Changing a nanobody at its interface with a DUF2147 protein

A lysine on one strand of the target, a DUF2147 domain-containing protein from Flavobacterium, was touched by all three binding loops (CDRs) of the starting nanobody. Every structure and every effect on binding described here was computed, and none was measured.

Target sequence: MKTFYLAVFIIATFFVPKQTQNSRDAVLGKWTNEDKTRVVEFVNTGISYNAIIRKAPDESIVGKNQITDIIYSNGIYNGKVNFPKKGKSYPCRLRIKNDGSIELTVKIGFINKSQIWTRIK

Starting nanobody: QVQLVESGGGLVQPGGSLRLSCAASRSLSSNNITGWYRQAPGKERESVASHFGGSGTNYADSVKGRFTISRDNAKNTVYLQMNSLKPEDTAVYYCTTGIFLQDDDSWGQGTQVTVSS

In silico complex, binder last:
């Protein structure tokens, strides 16, 4: 006979942060390039994301950041792609396409060059 | 690993032209970035021209308007057309190629260009 409905006050806040986090967090995890010679892993750094090199033909760069300072806004990730052995960095943007792949576009001067990455398990 | 062989260097007078060729040992795709570097005696190697596989080309300021990089995918060959040559263009010219976003570039052994009277 006593039923307390704890109006479990829902932590709708729980639900909202989770959903918001899941939207921008869709990039998290491991991805490979078109010829499958490179693997990067996107990780959350708190206020941004980084993409860490997990596999590369030159193993000396494994563990270094391929992309840093990745900020999500309005469906687009913007960041800075790094070439660790060359000491160079360029602006980039990433978009997760409808088929679940990433289109990475790197700006080199006035040239934009793109590459497709696919998720791996 | 791609092997690269340069050719077409030589001695030329100021104002003259040369066309360098770089034969690649296998097919180059749109993901291959190709380029030409040069090194004069006593100087550091410098970038001259880059070809981004259909995404465009870049040139050093010292060669803009005089040099043209191009690529013939059917022949797996990269070219550097050098016009209006100057003595300061004298150097060993190296062809390079690598995969976009990778640090592991392949280099040829170089071809000498000498611009002199």
């Amino acid at each position: 006979m006593k039923t307390f409905y704890l109006a479990v006050f829902i932590i709708a806040t729980f639900f909202v942060p989770k959903q918001t986090q899941n939207s921008r967090d869709a990039v998290l995890g491991k991805w490979t390039n078109e010829d499958k010679t490179r693997v990067v892993e996107f990780v959350n750094t708190g206020i941004s994301y980084n993409a860490i090199i997990r596999k590369a033909p030159d193993e000396s760069i494994v563990g270094k950041n391929q992309i840093t300072d990745i900020i999500y806004s309005n469906g687009i990730y913007n960041g800075k792609v790094n070439f660790p052995k060359k000491g160079k960095s360029y602006p980039c943007r990433l978009r997760i396409k409808n088929d679940g792949s990433i289109e990475l576009t790197v700006k080199i001067g006035f040239i934009n060059k793109s590459q497709i990455w696919t998720r791996i398990k | 690993q791609v092997q690269l062989v340069e050719s077409g260097g030589g001695l030329v007078q100021p104002g003259g032209s040369l066309r360098l060729s770089c034969a690649a040992s296998r097919s180059l795709s749109s993901n291959n970035i190709t380029g030409w570097y040069r090194q004069a005696p006593g100087k550091e190697r410098e970038s001259v021209a880059s070809h981004f596989g259909g995404s465009g080309t870049n040139y050093a300021d010292s060669v803009k308007g005089r040099f043209t990089i191009s690529r013939d995918n059917a022949k797996n060959t990269v070219y550097l057309q050098m016009n209006s040559l100057k003595p300061e263009d004298t150097a060993v010219y190296y062809c390079t190629t690598g995969i976009f976003l990778q640090d592991d570039d392949s280099w040829g052994q170089g071809t000498q260009v000498t611009v002199s009277s």

Residues are numbered sequentially along each chain, without an antibody numbering scheme, making that lysine K113. Every change was made in the nanobody, and each candidate was built from and compared with the reference, the best design up to that point.

1. The first candidate carried S30N in CDR1, where the serine made a backbone hydrogen bond to the target's K113. It was predicted to bind about as tightly as the reference, which was kept. N30 preserved the bond, plausibly because a backbone contact depends little on the side chain. Elsewhere, the binder's D104 came near the like-charged D58 of the target.

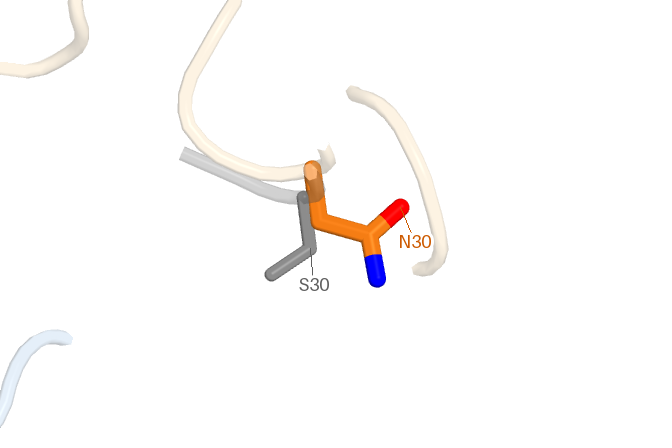
S30N is shown with the old side chain gray and the new one orange; target residues, blue in the close-ups, are too distant to be drawn here. Dashes in these pictures mark polar contacts in a single prediction; the discussion ignores those that don't recur across predictions.

2. S30Y altered the same K113-binding position, together with G56L at a CDR2 glycine that grazed the target's I111. The pair left the nanobody a weaker predicted binder. No reliable pose emerged, so new contacts could not be read. Either bulky side chain might have crowded its loop.

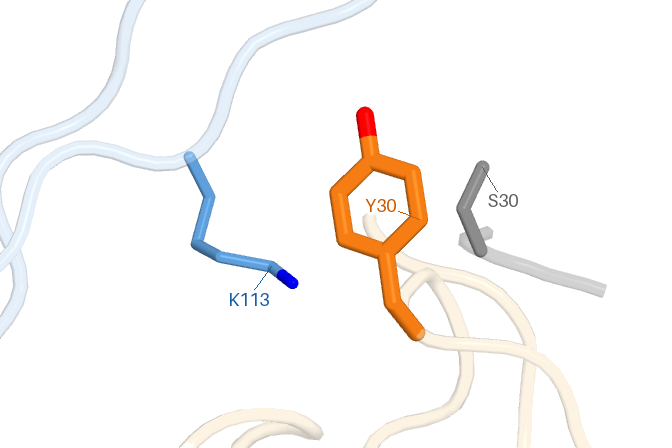
S30Y is shown beside the target's K113.

3. F100Y added a hydroxyl to the CDR3 ring that lay against the target's V106, K113, S114 and Q115. Predicted affinity fell, and the binder's placement became uncertain. A hydroxyl is costly to bury without a hydrogen-bond partner, which may have been the difficulty here.

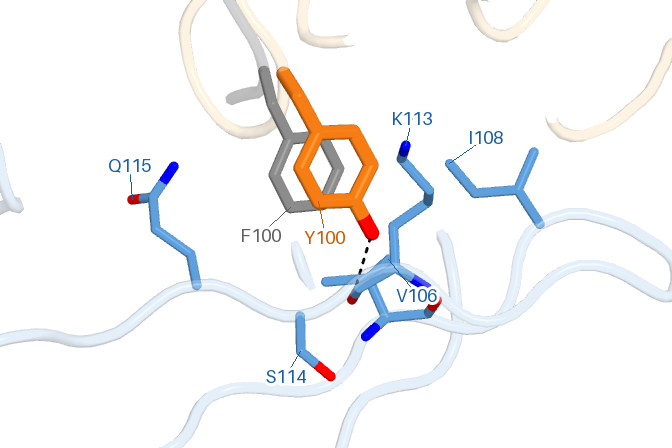
F100Y is shown with the target's V106, I108, K113, S114 and Q115.

4. S55V replaced a CDR2 serine resting on the target's K113, and D103S shortened a CDR3 aspartate resting on its F83, P84 and K85. So changed, the nanobody was expected to bind less strongly. The model offered no dependable pose. Removing an acid near the target's K85 and K86 may have hurt, but the valine could also have been responsible.

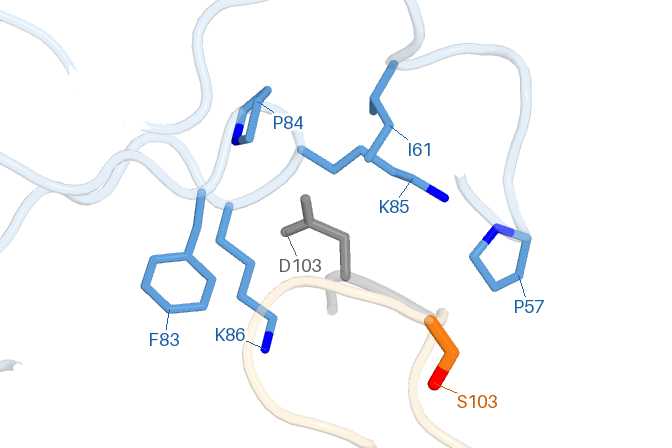
D103S, laid onto the earlier pose, is shown with the target's F83, P84, K85 and K86.

5. S55M and G56V put hydrophobic side chains at the CDR2 positions beside the target's K113 and I111. The predicted interface was likely worse than that of the reference. Its geometry was unresolved, though this glycine-rich turn might have had trouble accommodating larger residues.

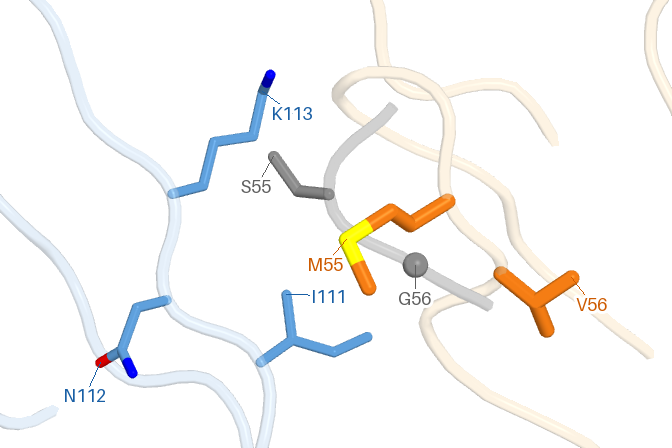
S55M and G56V, laid onto the earlier pose, are shown with the target's I111, N112 and K113.

6. N58G removed a CDR2 side chain that brushed the target's I108, F110 and I111, while D105W replaced a CDR3 aspartate salt-bridged to its K86. The result was a looser predicted binder than the reference, without a trustworthy pose. Tryptophan cannot form that salt bridge and glycine offers little packing, so either could have contributed.

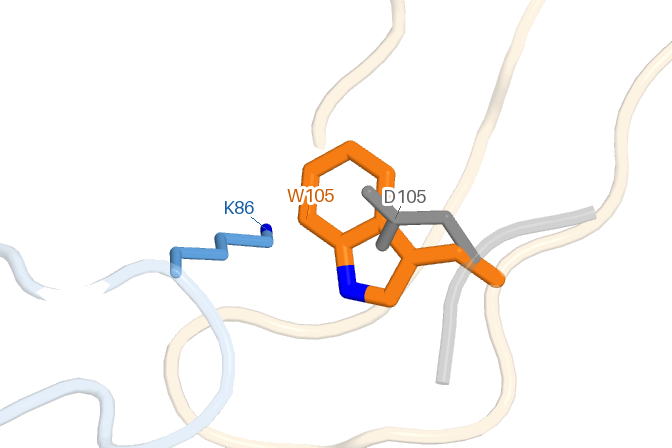
D105W, laid onto the earlier pose, is shown with the target's K86.

7. Q102N shortened a CDR3 glutamine that leaned on the target's R38. It left the nanobody a stronger predicted binder and became the reference. N102 hydrogen-bonded to the target's N33 and T37 and made a backbone bond to R38, suggesting that the shorter amide better matched this polar patch. The binder's F100 traded packing on the target's Q115 for a backbone bond to it, while F52 stopped packing on K113.

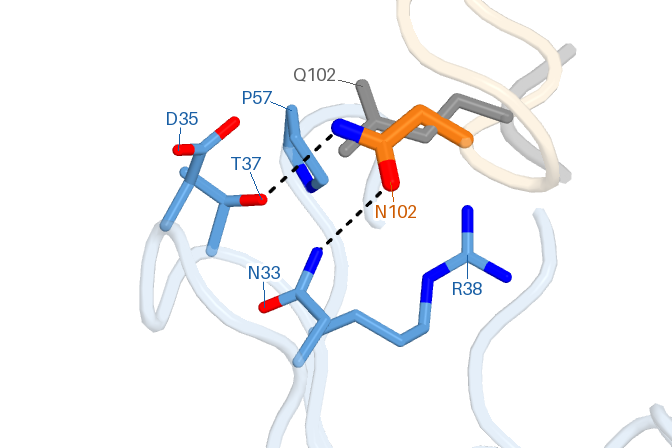
Q102N is shown with the target's N33, D35, T37, R38 and P57.

8. S55P and T57L changed CDR2 residues that by then touched the target only lightly, the serine at I111, N112 and K113 and the threonine at I111. Predicted affinity fell sharply, and no pose could be trusted. Proline restricts the backbone and may have distorted the turn, although its effect was not separated from the leucine's.

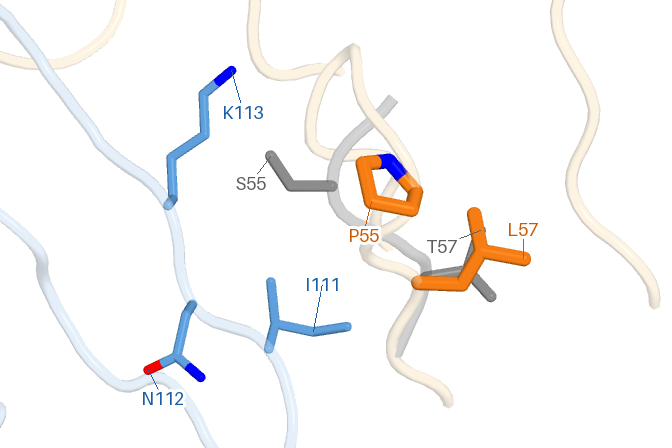
S55P and T57L, laid onto the earlier pose, are shown with the target's I111, N112 and K113.

9. N32Y changed a CDR1 residue with no persistent target contact. With it, the nanobody was expected to bind far more strongly, and the change was carried forward. Y32 had no lasting contact either, so direct interactions did not explain the gain. However, the binder's N31 now hydrogen-bonded to the target's D35, I99 packed on D35, and N102 exchanged its backbone bond to R38 for a side-chain one. The tyrosine may have helped position the neighboring loops.

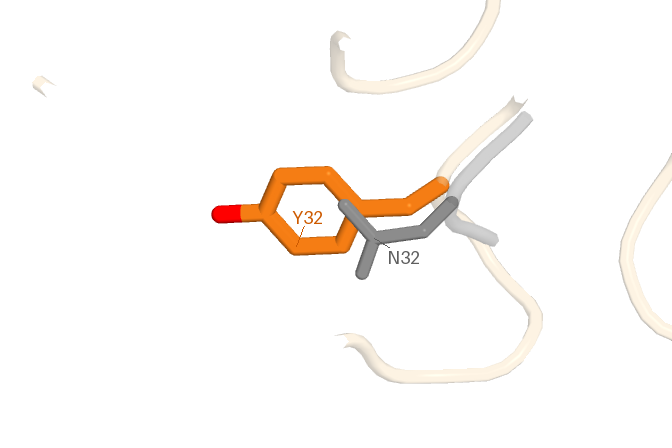
N32Y is shown with no target residue near enough to be drawn.

10. G56Y placed an aromatic ring on the CDR2 glycine that skimmed the target's I111. The predicted interface was likely far worse than that of the reference, and the model found no convincing pose. Because this change came alone, it suggested that the turn needed glycine's small size or backbone freedom.

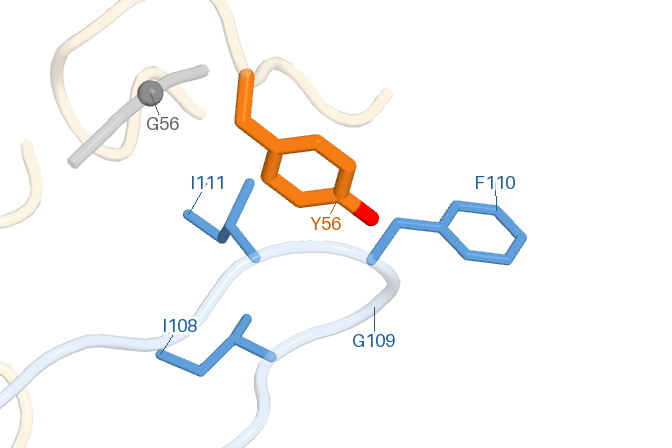
G56Y is shown with the target's I108, G109, F110 and I111.

11. S30D changed the serine whose backbone bonded to the target's K113, and N58L replaced the asparagine at the edge of its I108 and I111. This candidate was a tighter predicted binder and became the reference. D30 kept the backbone bond and added a salt bridge to K113, L58 packed against I108, F110 and I111, and the binder's S55 settled back onto K113. An acid beside a lysine and a leucine on a hydrophobic patch both made chemical sense, but their shares of the gain were unknown.

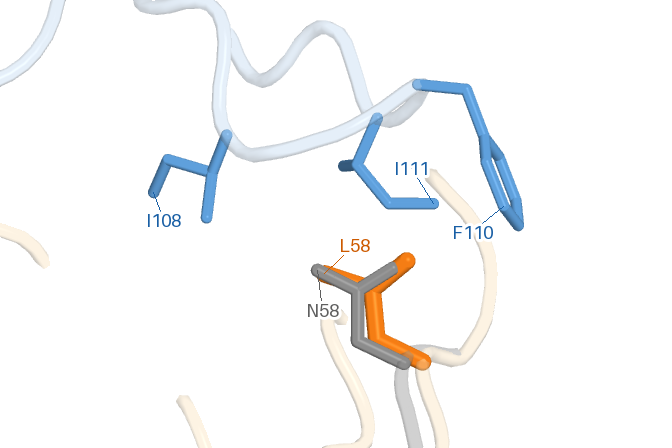
N58L is shown with the target's I108, F110 and I111.

12. D103T replaced an aspartate that now packed on the target's F83 and K85, hydrogen-bonded to the K85 backbone and formed a salt bridge with K86. It left the nanobody a weaker predicted binder. T103 lost those contacts and rested on the target's I61, while the binder's N102 came off the target's P57. As the candidate containing D103S had hinted, this lysine-bearing loop seemed to prefer an acid.

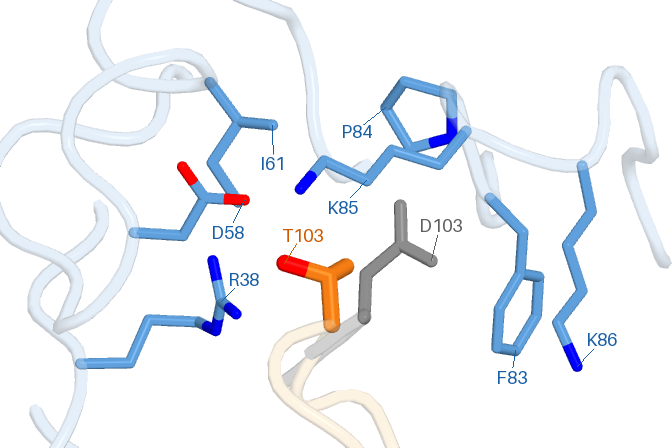
D103T is shown with the target's I61, F83, P84, K85 and K86.

13. I99N and D104Q changed CDR3 residues that lay against the target's D35 and P57, respectively. Predicted affinity fell. N99 hydrogen-bonded to D35 and the target's Q115, but Q104 found no stable partner. The binder's S29, Y32 and L101 gained contacts with the target's E34, D35 and W117, respectively. Meanwhile, its N31 lost the bond to D35, L58 left I108 and D103 left F83. The new contacts apparently did not repay those lost.

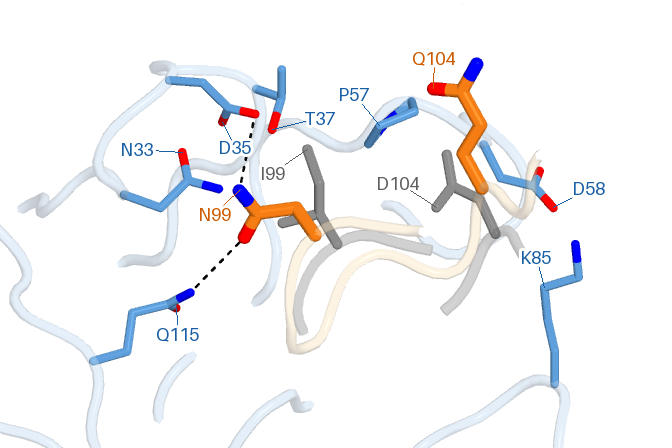
I99N and D104Q are shown with the target's N33, D35, P57, D58 and Q115.

14. F100Q replaced the ring that packed on the target's V106, I108 and K113, at a position whose backbone bonded to Q115. The nanobody was expected to bind far less strongly, and its pose was indeterminate. Together with F100Y, this suggested that the site favored a wholly nonpolar ring.

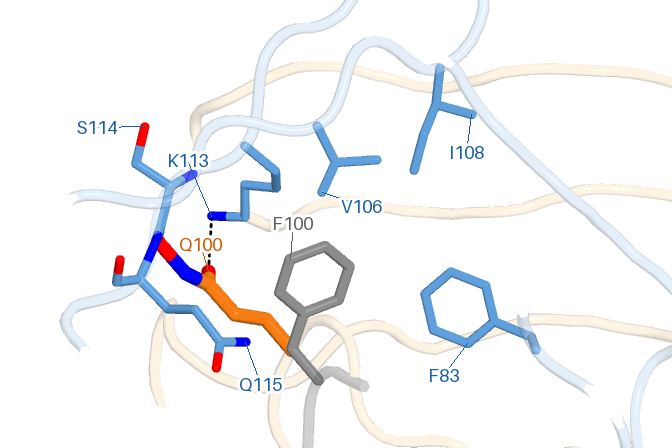
F100Q is shown with the target's V106, I108, K113, S114 and Q115.

15. I99Y enlarged the residue resting on the target's D35, and L101T shrank a leucine that packed on its F83 and Q115 and made a backbone bond to R38. The predicted interface was likely far worse than that of the reference. Y99 packed on the target's N33 and D35 and bonded to the D35 backbone, while T101 bonded to Q66 and Q115 in place of the leucine's contacts. The binder's D103 gained contacts with P84 and the K86 backbone, but N31 lost D35 and N102 lost T37 and P57. Either change might have pushed CDR3 out of its favorable arrangement.

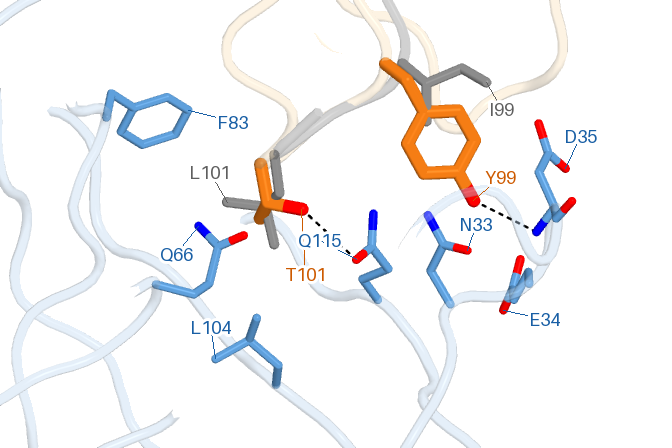
L101T and I99Y are shown with the target's N33, D35, Q66, F83, L104 and Q115.

16. S55A trimmed the serine lying on the target's K113, and G56D added an acid to the glycine near its I111. The result was a much looser predicted binder than the reference. D56 packed on I111, but A55 kept no regular contact. In CDR1, D30 lost its salt bridge to K113, I33 its packing on K113 and N31 its bond to the target's D35. Disturbing the CDR2 turn may therefore have displaced the adjacent loop too.

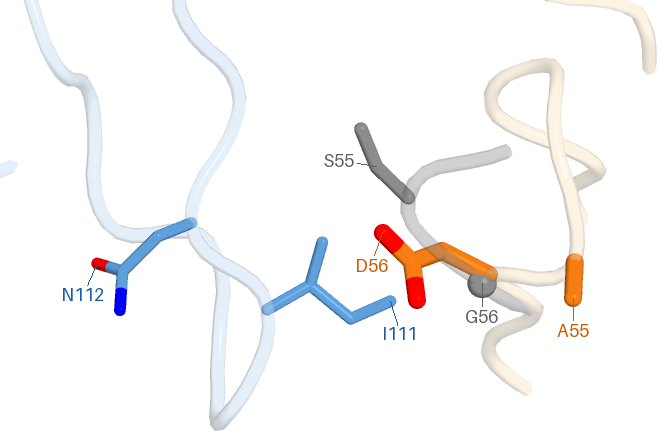
S55A and G56D are shown with the target's I111 and N112, the old binder laid onto the new pose.

The best design was candidate 11, combining S30D, N32Y, N58L and Q102N. Its interface was modelled with confidence, and it was predicted to bind far better than the starting nanobody.

Final nanobody: QVQLVESGGGLVQPGGSLRLSCAASRSLSDNYITGWYRQAPGKERESVASHFGGSGTLYADSVKGRFTISRDNAKNTVYLQMNSLKPEDTAVYYCTTGIFLNDDDSWGQGTQVTVSS

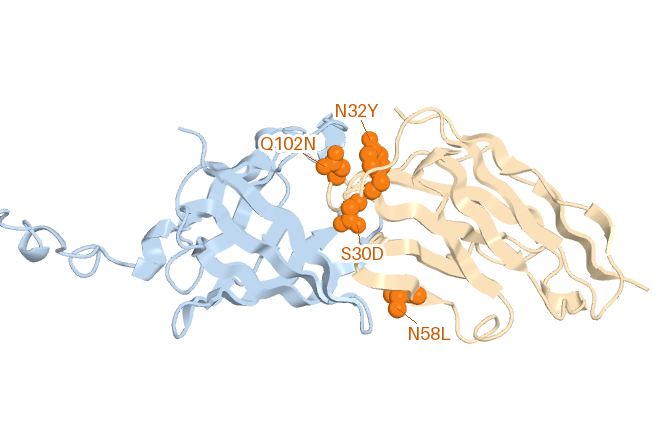
The whole final complex is shown with the target pale blue, the binder pale orange and the side chains that differ from the start as orange spheres.

The predictions favored a binder that surrounded the target's K113 with an acid at position 30, packing from I33 and S55, and a backbone bond from F52. The target's hydrophobic stretch from V106 to I111 suited the binder's nonpolar F52, L58 and F100, although L58 and D30 were only tested together. Its polar patch at D35, T37 and R38 suited short amides at binder positions 31 and 102, with I99 and L101 packing alongside and tyrosine at 32 apparently helping indirectly. Its K85 and K86 loop favored aspartate at binder position 103, with D105 also pairing with K86.

The predictions argued against adding polarity at position 100, removing the acid at 103 or replacing G56, particularly with something bulky. Every candidate that altered S55 or I99 also fared worse, though always with a second change. Extra hydrogen bonds were not favored when they came at the expense of existing packing and contacts in neighboring loops.